The starting design is an antibody Fv that sits against a largely helical patch, and the loop beside it, on a DUF2218 domain-containing protein from Actinomycetes.

Target sequence: MPTTTLVTSVQLSKAEALEILSDALSASWVSDDPGEVTLALHDGVMLSIEVPKFGEDLPLTLDCHHRDPKVLEQVVNQVVSTLTGTLGWTIHIPL

Starting design: VH: EVQLVQSGAEVKKPGSSVKVSCKASGGNSNLRVVSWVRQAPGQGLEWMGGINRIFGTTNYAQKFQGRVTITADESTSTAYMELSSLRSEDTAVYYCARPDGGYSPLQLDSWGQGTLVTVSS VL: NFMLTQPHSVSESPGKTVTISCTRSSGNIEVHLVYWYQQRPGSAPTTVIYRNDTRPSGVPDRFSGSIDSSSNSASLTISGLKTEDEADYYCQSRDGNTNTAVFGGGTKLTVL

In silico complex, binder last:
Amino acid sequence: MPTTTLVTSVQLSKAEALEILSDALSASWVSDDPGEVTLALHDGVMLSIEVPKFGEDLPLTLDCHHRDPKVLEQVVNQVVSTLTGTLGWTIHIPL
Amino acid sequence: EVQLVQSGAEVKKPGSSVKVSCKASGGNSNLRVVSWVRQAPGQGLEWMGGINRIFGTTNYAQKFQGRVTITADESTSTAYMELSSLRSEDTAVYYCARPDGGYSPLQLDSWGQGTLVTVSS
Amino acid sequence: NFMLTQPHSVSESPGKTVTISCTRSSGNIEVHLVYWYQQRPGSAPTTVIYRNDTRPSGVPDRFSGSIDSSSNSASLTISGLKTEDEADYYCQSRDGNTNTAVFGGGTKLTVL
Repeated sequence: MPTTTLVTSVQLSKAEALEILSDALSASWVSDDPGEVTLALHDGVMLSIEVPKFGEDLPLTLDCHHRDPKVLEQVVNQVVSTLTGTLGWTIHIPL
Repeated sequence: EVQLVQSGAEVKKPGSSVKVSCKASGGNSNLRVVSWVRQAPGQGLEWMGGINRIFGTTNYAQKFQGRVTITADESTSTAYMELSSLRSEDTAVYYCARPDGGYSPLQLDSWGQGTLVTVSS
Repeated sequence: NFMLTQPHSVSESPGKTVTISCTRSSGNIEVHLVYWYQQRPGSAPTTVIYRNDTRPSGVPDRFSGSIDSSSNSASLTISGLKTEDEADYYCQSRDGNTNTAVFGGGTKLTVL
């Protein structure tokens, strides 16, 4: 399944990130399992939130995925625009 | 240092509407993120809804959906809460509240003084 | 939707420690931030803990917040109780499905 990883500039707990991203992206929660927290974005794109153990040393990472790579690219561009423009985050897409 | 000043007490009849204002002044006063909370006499706090103009969202508690409208005017640093189809159970003190530096309508750092709305026949 | 359940009242002597619980009826409390508010009689509430365990400036370090995932609950702990701590305390958390907030029923703390 096509996946795009966003490495952010912020060090937030998973719960802090969920609160901010749910509002910023107008997203619904799909799962609140502590091991796998997922937000439903528009067009069926799913966003998973990962933080390092003990949180403070490594930045927050977001994994976006969708079956259609064109849909994924379009939604990821909107996510990046919102996070960089509205929140002032720096976003790096590896590879 | 930020003060939230609300409009004065109101007495309303059942079936009418009330619109409460909340004006921010002093300090870094803005009302881009505002929540409204009410408290009936002798009762606990009840979240009614909130507006987040940074993200363009407005959310209402299910109990008030369809009866409450929350708006804000950034040019005057004033937020409003309008509650329609009033009943005696809506008698309460109504508070506005905001975060002091965050984006979350759940972070209620600064509170207005409260506005008593009495609904009686 | 969900409820936050608090004890109706708690009491303890000055200098002692009290813990006020806040149990979430559904959804995992570990992934929802909890806020705590103090309300003295006749006053608007004030924040004593935000984001589970963070104290605002001016709140004494004898106030602390914690999360217990196994009981799906949050706790406000006040050590070194003072008579000025006598107030109503409310927890608050988020409904992630609707992006709304819910308050607990409130706890009256009496310091005797």

Every structure and outcome here reflects a computed view of the interface rather than an experiment. Numbering is sequential along each chain. Binder residues are marked heavy or light, and unmarked residues are the target's.

Heavy F55 rests against D23, A24, T86 and L87. Heavy S104 and light Y35 hydrogen-bond to E19, light L33 lies across A15, E16 and E19, and light R51 forms a salt bridge with E16. Light V31 and light H32 meet W29 and D32.

What does light V31N/N97K do? Predicted affinity rises, and this candidate becomes the parent sequence. Light N31 keeps valine's contact with W29, reaches L18 and V37, and hydrogen-bonds to K14, D32 and the D33 backbone. Light 97 gives up a faint touch on W29. Neither mutation can be credited alone.

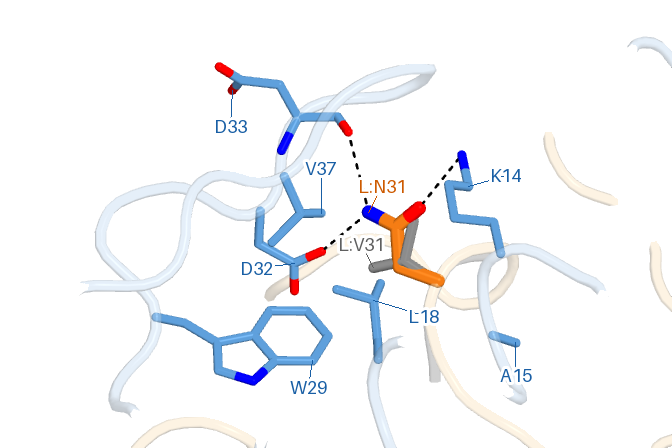
Light V31N near K14, W29 and D32, with the old side chain gray, the new one orange and target residues blue. Here and below, any dashes link polar atoms that lie close in one sampled model; only those that persist from model to model count as bonds in the text.

How does light T54K fare? Predicted affinity holds steady, and the parent sequence stays. Threonine at this CDR-L2 position has no lasting target contact. Lysine only grazes E16, while light R51 loses its packing there.

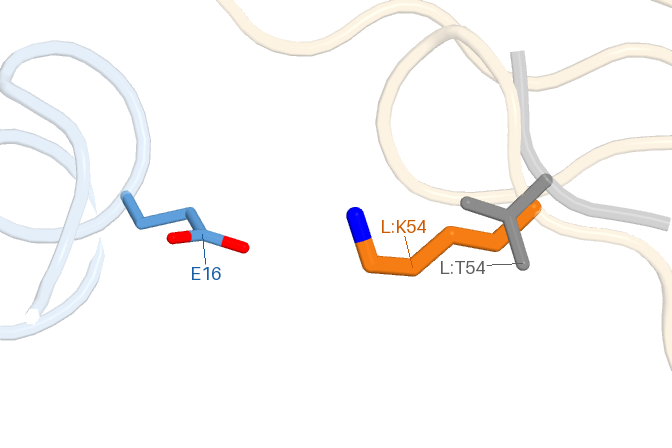
Light T54K beside target E16.

What about heavy Y103F, in CDR-H3? This candidate leaves predicted affinity about level and is not kept. The ring still meets L87 and adds I20, suggesting that tyrosine's hydroxyl is dispensable.

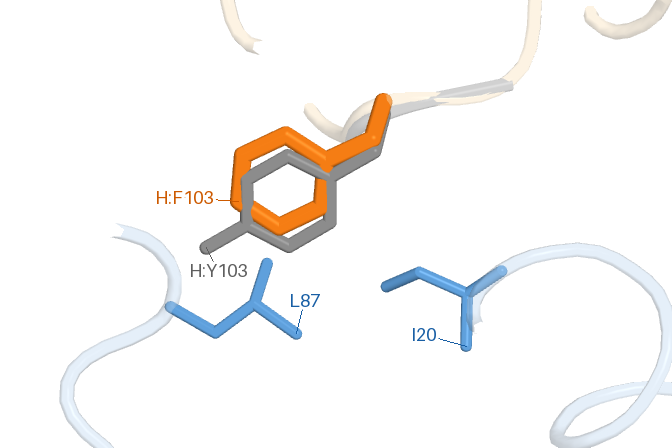
Heavy Y103F with target I20 and L87.

And heavy Y103I? Again predicted affinity hardly moves, so tyrosine stays. Isoleucine trades L87 for I20, and one hydrophobic contact appears to serve as well as the other.

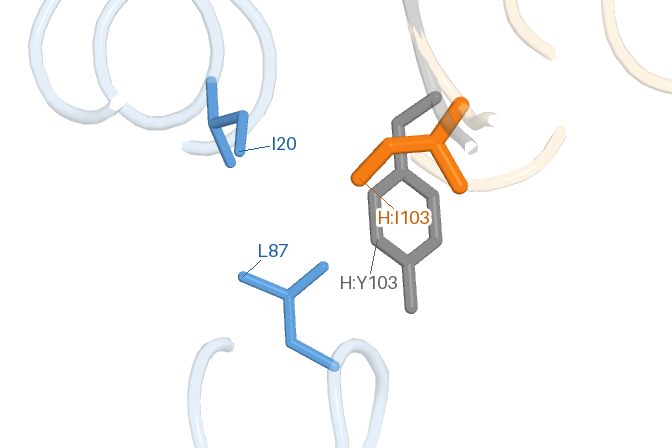
Heavy Y103I with target I20 and L87.

What follows from heavy F55L/S104D? Predicted affinity falls sharply, and the candidate cannot be placed reliably on the target. Leucine removes the ring that spans D23, A24, T86 and L87, while aspartate puts a negative charge where serine bonds to the acidic E19. Either could be responsible.

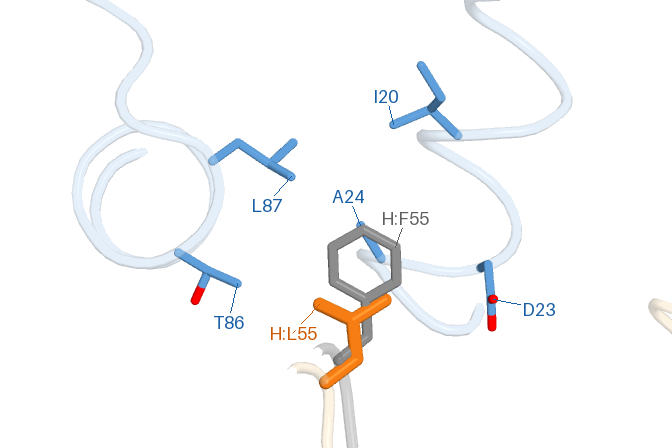
Heavy F55L, laid onto the parent's pose, near target D23, A24, T86 and L87.

Where does heavy N59Q/L106V with light N31D lead? To a fall in predicted affinity. Light D31 forms a salt bridge with K14 but loses asparagine's bonds to D32 and D33, perhaps repelled by those acids. Both heavy positions are marginal contacts to begin with. Elsewhere, new salt bridges appear, but heavy N52 and heavy T57 stop bonding to D23.

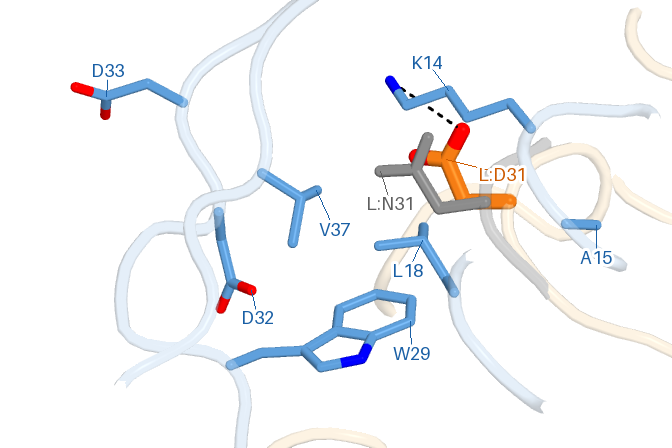
Light N31D among target K14, W29, D32 and D33.

How does light G27S/Y35F compare? Predicted affinity falls. Phenylalanine lacks the hydroxyl through which light Y35 bonds to E19, a plausible cost. However, light S27 also loses glycine's slight contact with D32, and neighboring light N28 loses a backbone hydrogen bond there, so the cause stays open.

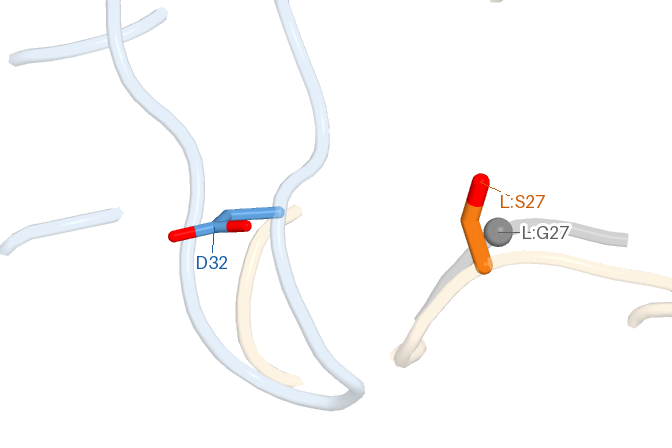
Light G27S beside target D32.

What happens with heavy F55R and light R51K? There is a large fall in predicted affinity. Heavy R55 merely brushes D23, replacing the ring's broad packing. Light K51 still lies against E16 but, despite keeping the positive charge, no longer makes the salt bridge. Both losses may contribute.

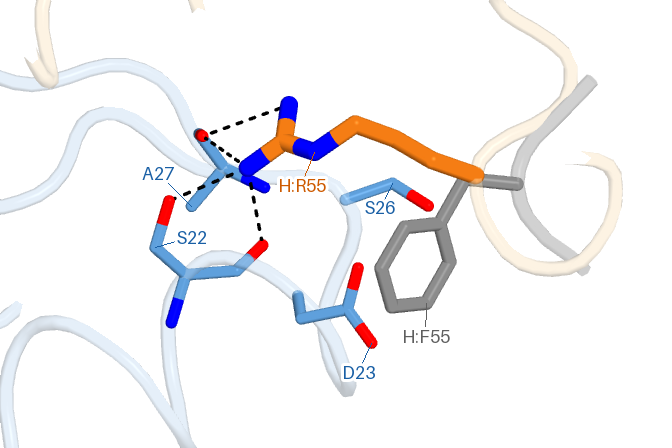
Heavy F55R near target S22, D23, S26 and A27, with the parent laid onto the new pose.

Suppose heavy I54D is paired with light Y35F? Predicted affinity falls steeply. The light Y35 bond to E19 disappears again, as do light N28 contacts with D32 and P34. Heavy 54 only skims T86 before and after, so its own contacts explain little, though a charge next to heavy F55 may be unwelcome.

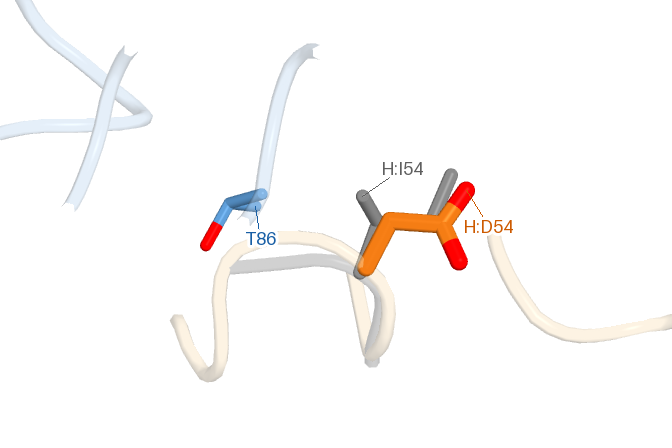
Heavy I54D beside target T86.

The parent sequence still carries only light V31N/N97K, so what does adding light E30D/H32F/T54K do? Predicted affinity rises, and all three mutations are carried forward. Light F32 gives up histidine's bond to D32 but stays against W29, where a more hydrophobic ring may suit the tryptophan. Light D30 and light K54 make only glancing contacts. Light T54K changes little in its earlier solo test, which points tentatively toward the CDR-L1 pair.

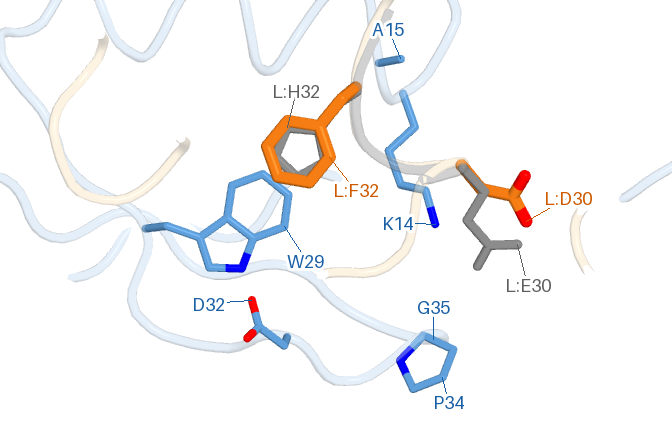
Light H32F and light E30D near target K14, A15, W29 and D32.

What comes of heavy Y103K/P105I with light L33Y? Predicted affinity falls a long way, and no dependable binding arrangement emerges. Tyrosine may be too bulky for light L33's place against A15, E16 and E19. Lysine also brings charge to the hydrophobic L87 contact, and losing proline near D23 could reshape CDR-H3. These effects cannot be separated.

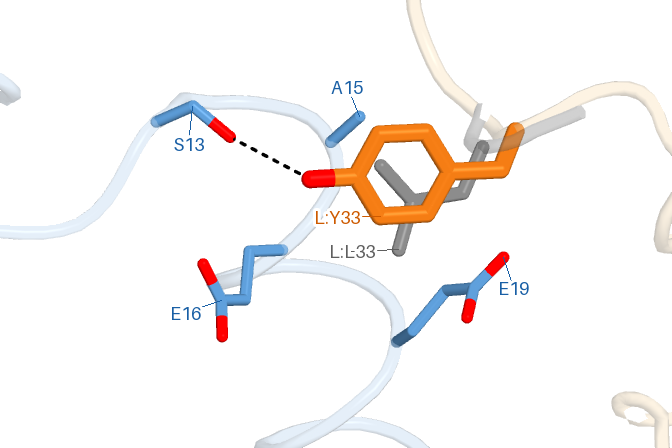
Light L33Y with target A15, E16 and E19.

How does light F32Y perform? Predicted affinity is essentially unchanged, and phenylalanine stays. Tyrosine preserves the W29 contact and adds a hydrogen bond to D32, which may only repay the cost of taking both groups out of water.

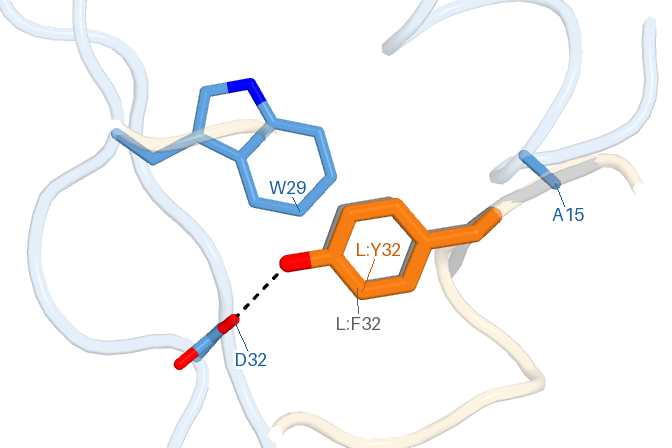
Light F32Y near target A15, W29 and D32.

What is the effect of light N99Y, in CDR-L3? This mutation makes predicted affinity fall sharply. Asparagine bonds to the backbones of S22 and A27. Tyrosine still touches S22 but keeps only the A27 bond, and heavy N52 and heavy T57 lose their bonds to D23. The larger side chain may be nudging the binder out of position.

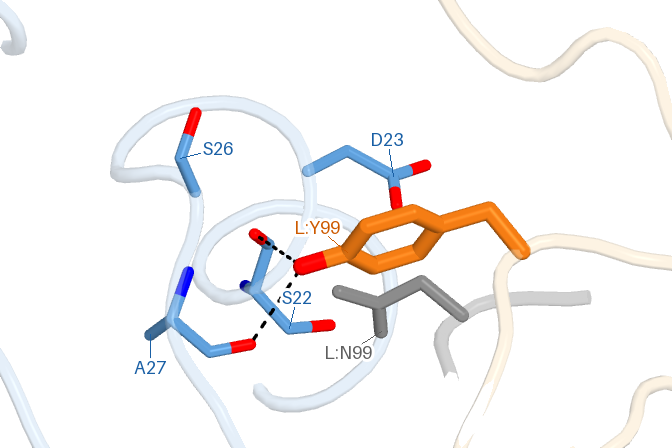
Light N99Y with target S22, D23, S26 and A27.

What if light N31V restores the starting valine? Predicted affinity rises, making this candidate the parent sequence. Valine loses the K14 bond and only brushes L18, W29 and V37, so its own contacts do not explain the gain. The benefit may lie elsewhere: although some hydrogen bonds to S22 and D23 go, light F32 reaches L18, heavy S104 settles against E19, and light R94 forms a salt bridge with D23.

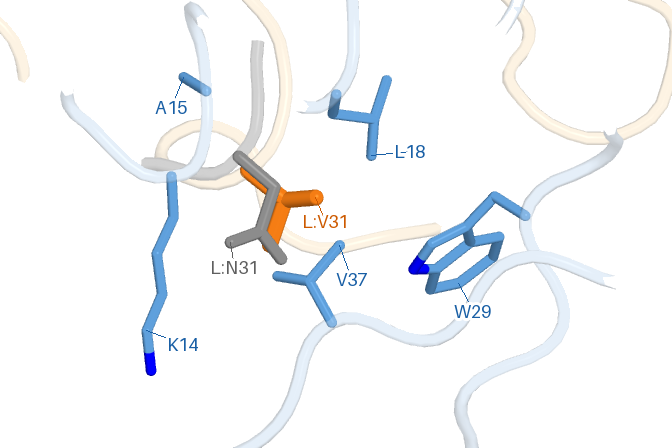
Light N31V among target K14, L18, W29 and V37.

And how does light N99K turn out? Predicted affinity falls greatly, so asparagine remains. Lysine keeps the A27 backbone bond and adds one to S22, yet heavy S104 and light Y35 lose their packing against E19, and light F32 leaves L18. A local gain seems to come at the expense of the wider fit.

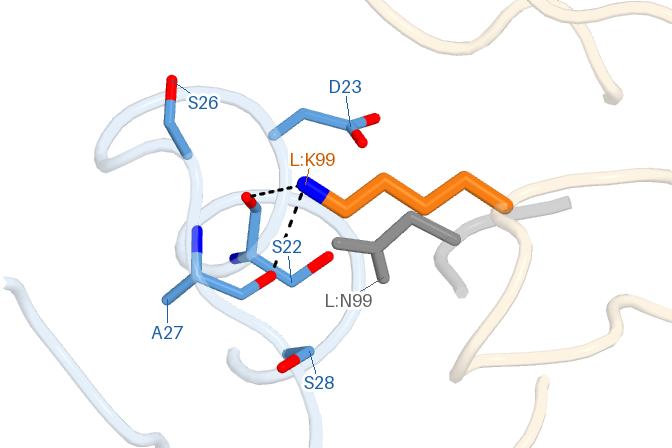
Light N99K with target S22, A27 and S28.

The best design overall carries light E30D/H32F/T54K/N97K, with light 31 back at valine. Its predicted affinity is far above that of the start, and its interface is modelled with confidence.

Final design: VH: EVQLVQSGAEVKKPGSSVKVSCKASGGNSNLRVVSWVRQAPGQGLEWMGGINRIFGTTNYAQKFQGRVTITADESTSTAYMELSSLRSEDTAVYYCARPDGGYSPLQLDSWGQGTLVTVSS VL: NFMLTQPHSVSESPGKTVTISCTRSSGNIDVFLVYWYQQRPGSAPTTVIYRNDKRPSGVPDRFSGSIDSSSNSASLTISGLKTEDEADYYCQSRDGKTNTAVFGGGTKLTVL

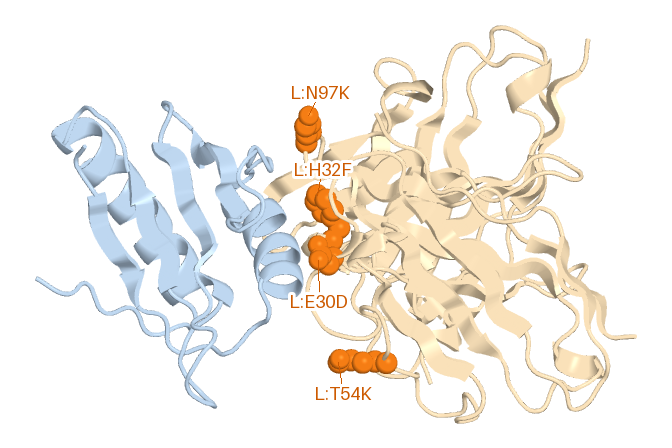
The final complex, with the target pale blue, the binder pale orange and side chains that differ from the start as orange spheres.

The predictions favor a binder that meets the target's helical acids with hydroxyls and arginines: heavy S104 and light Y35 at E19, light R51 at E16, and light R94 at D23. Around these they favor hydrophobic packing from heavy F55 and light L33, although the evidence for all these positions comes from contacts or combined mutations. Heavy 103 accepts tyrosine, phenylalanine or isoleucine.

Along the target's loop, the preference is for phenylalanine or tyrosine at light 32 against W29, with valine preferred to asparagine at light 31 once light F32 is present. In the final model, light G96 and light K97 add backbone hydrogen bonds to W29 and S28, while the compact light N99 bonds to the A27 backbone. The clearest thing to avoid is a long or bulky residue at light 99. Less certainly, the predictions disfavor new acids facing E19 or D32, charge at heavy 54 or heavy 55, and loss of the light Y35 hydroxyl.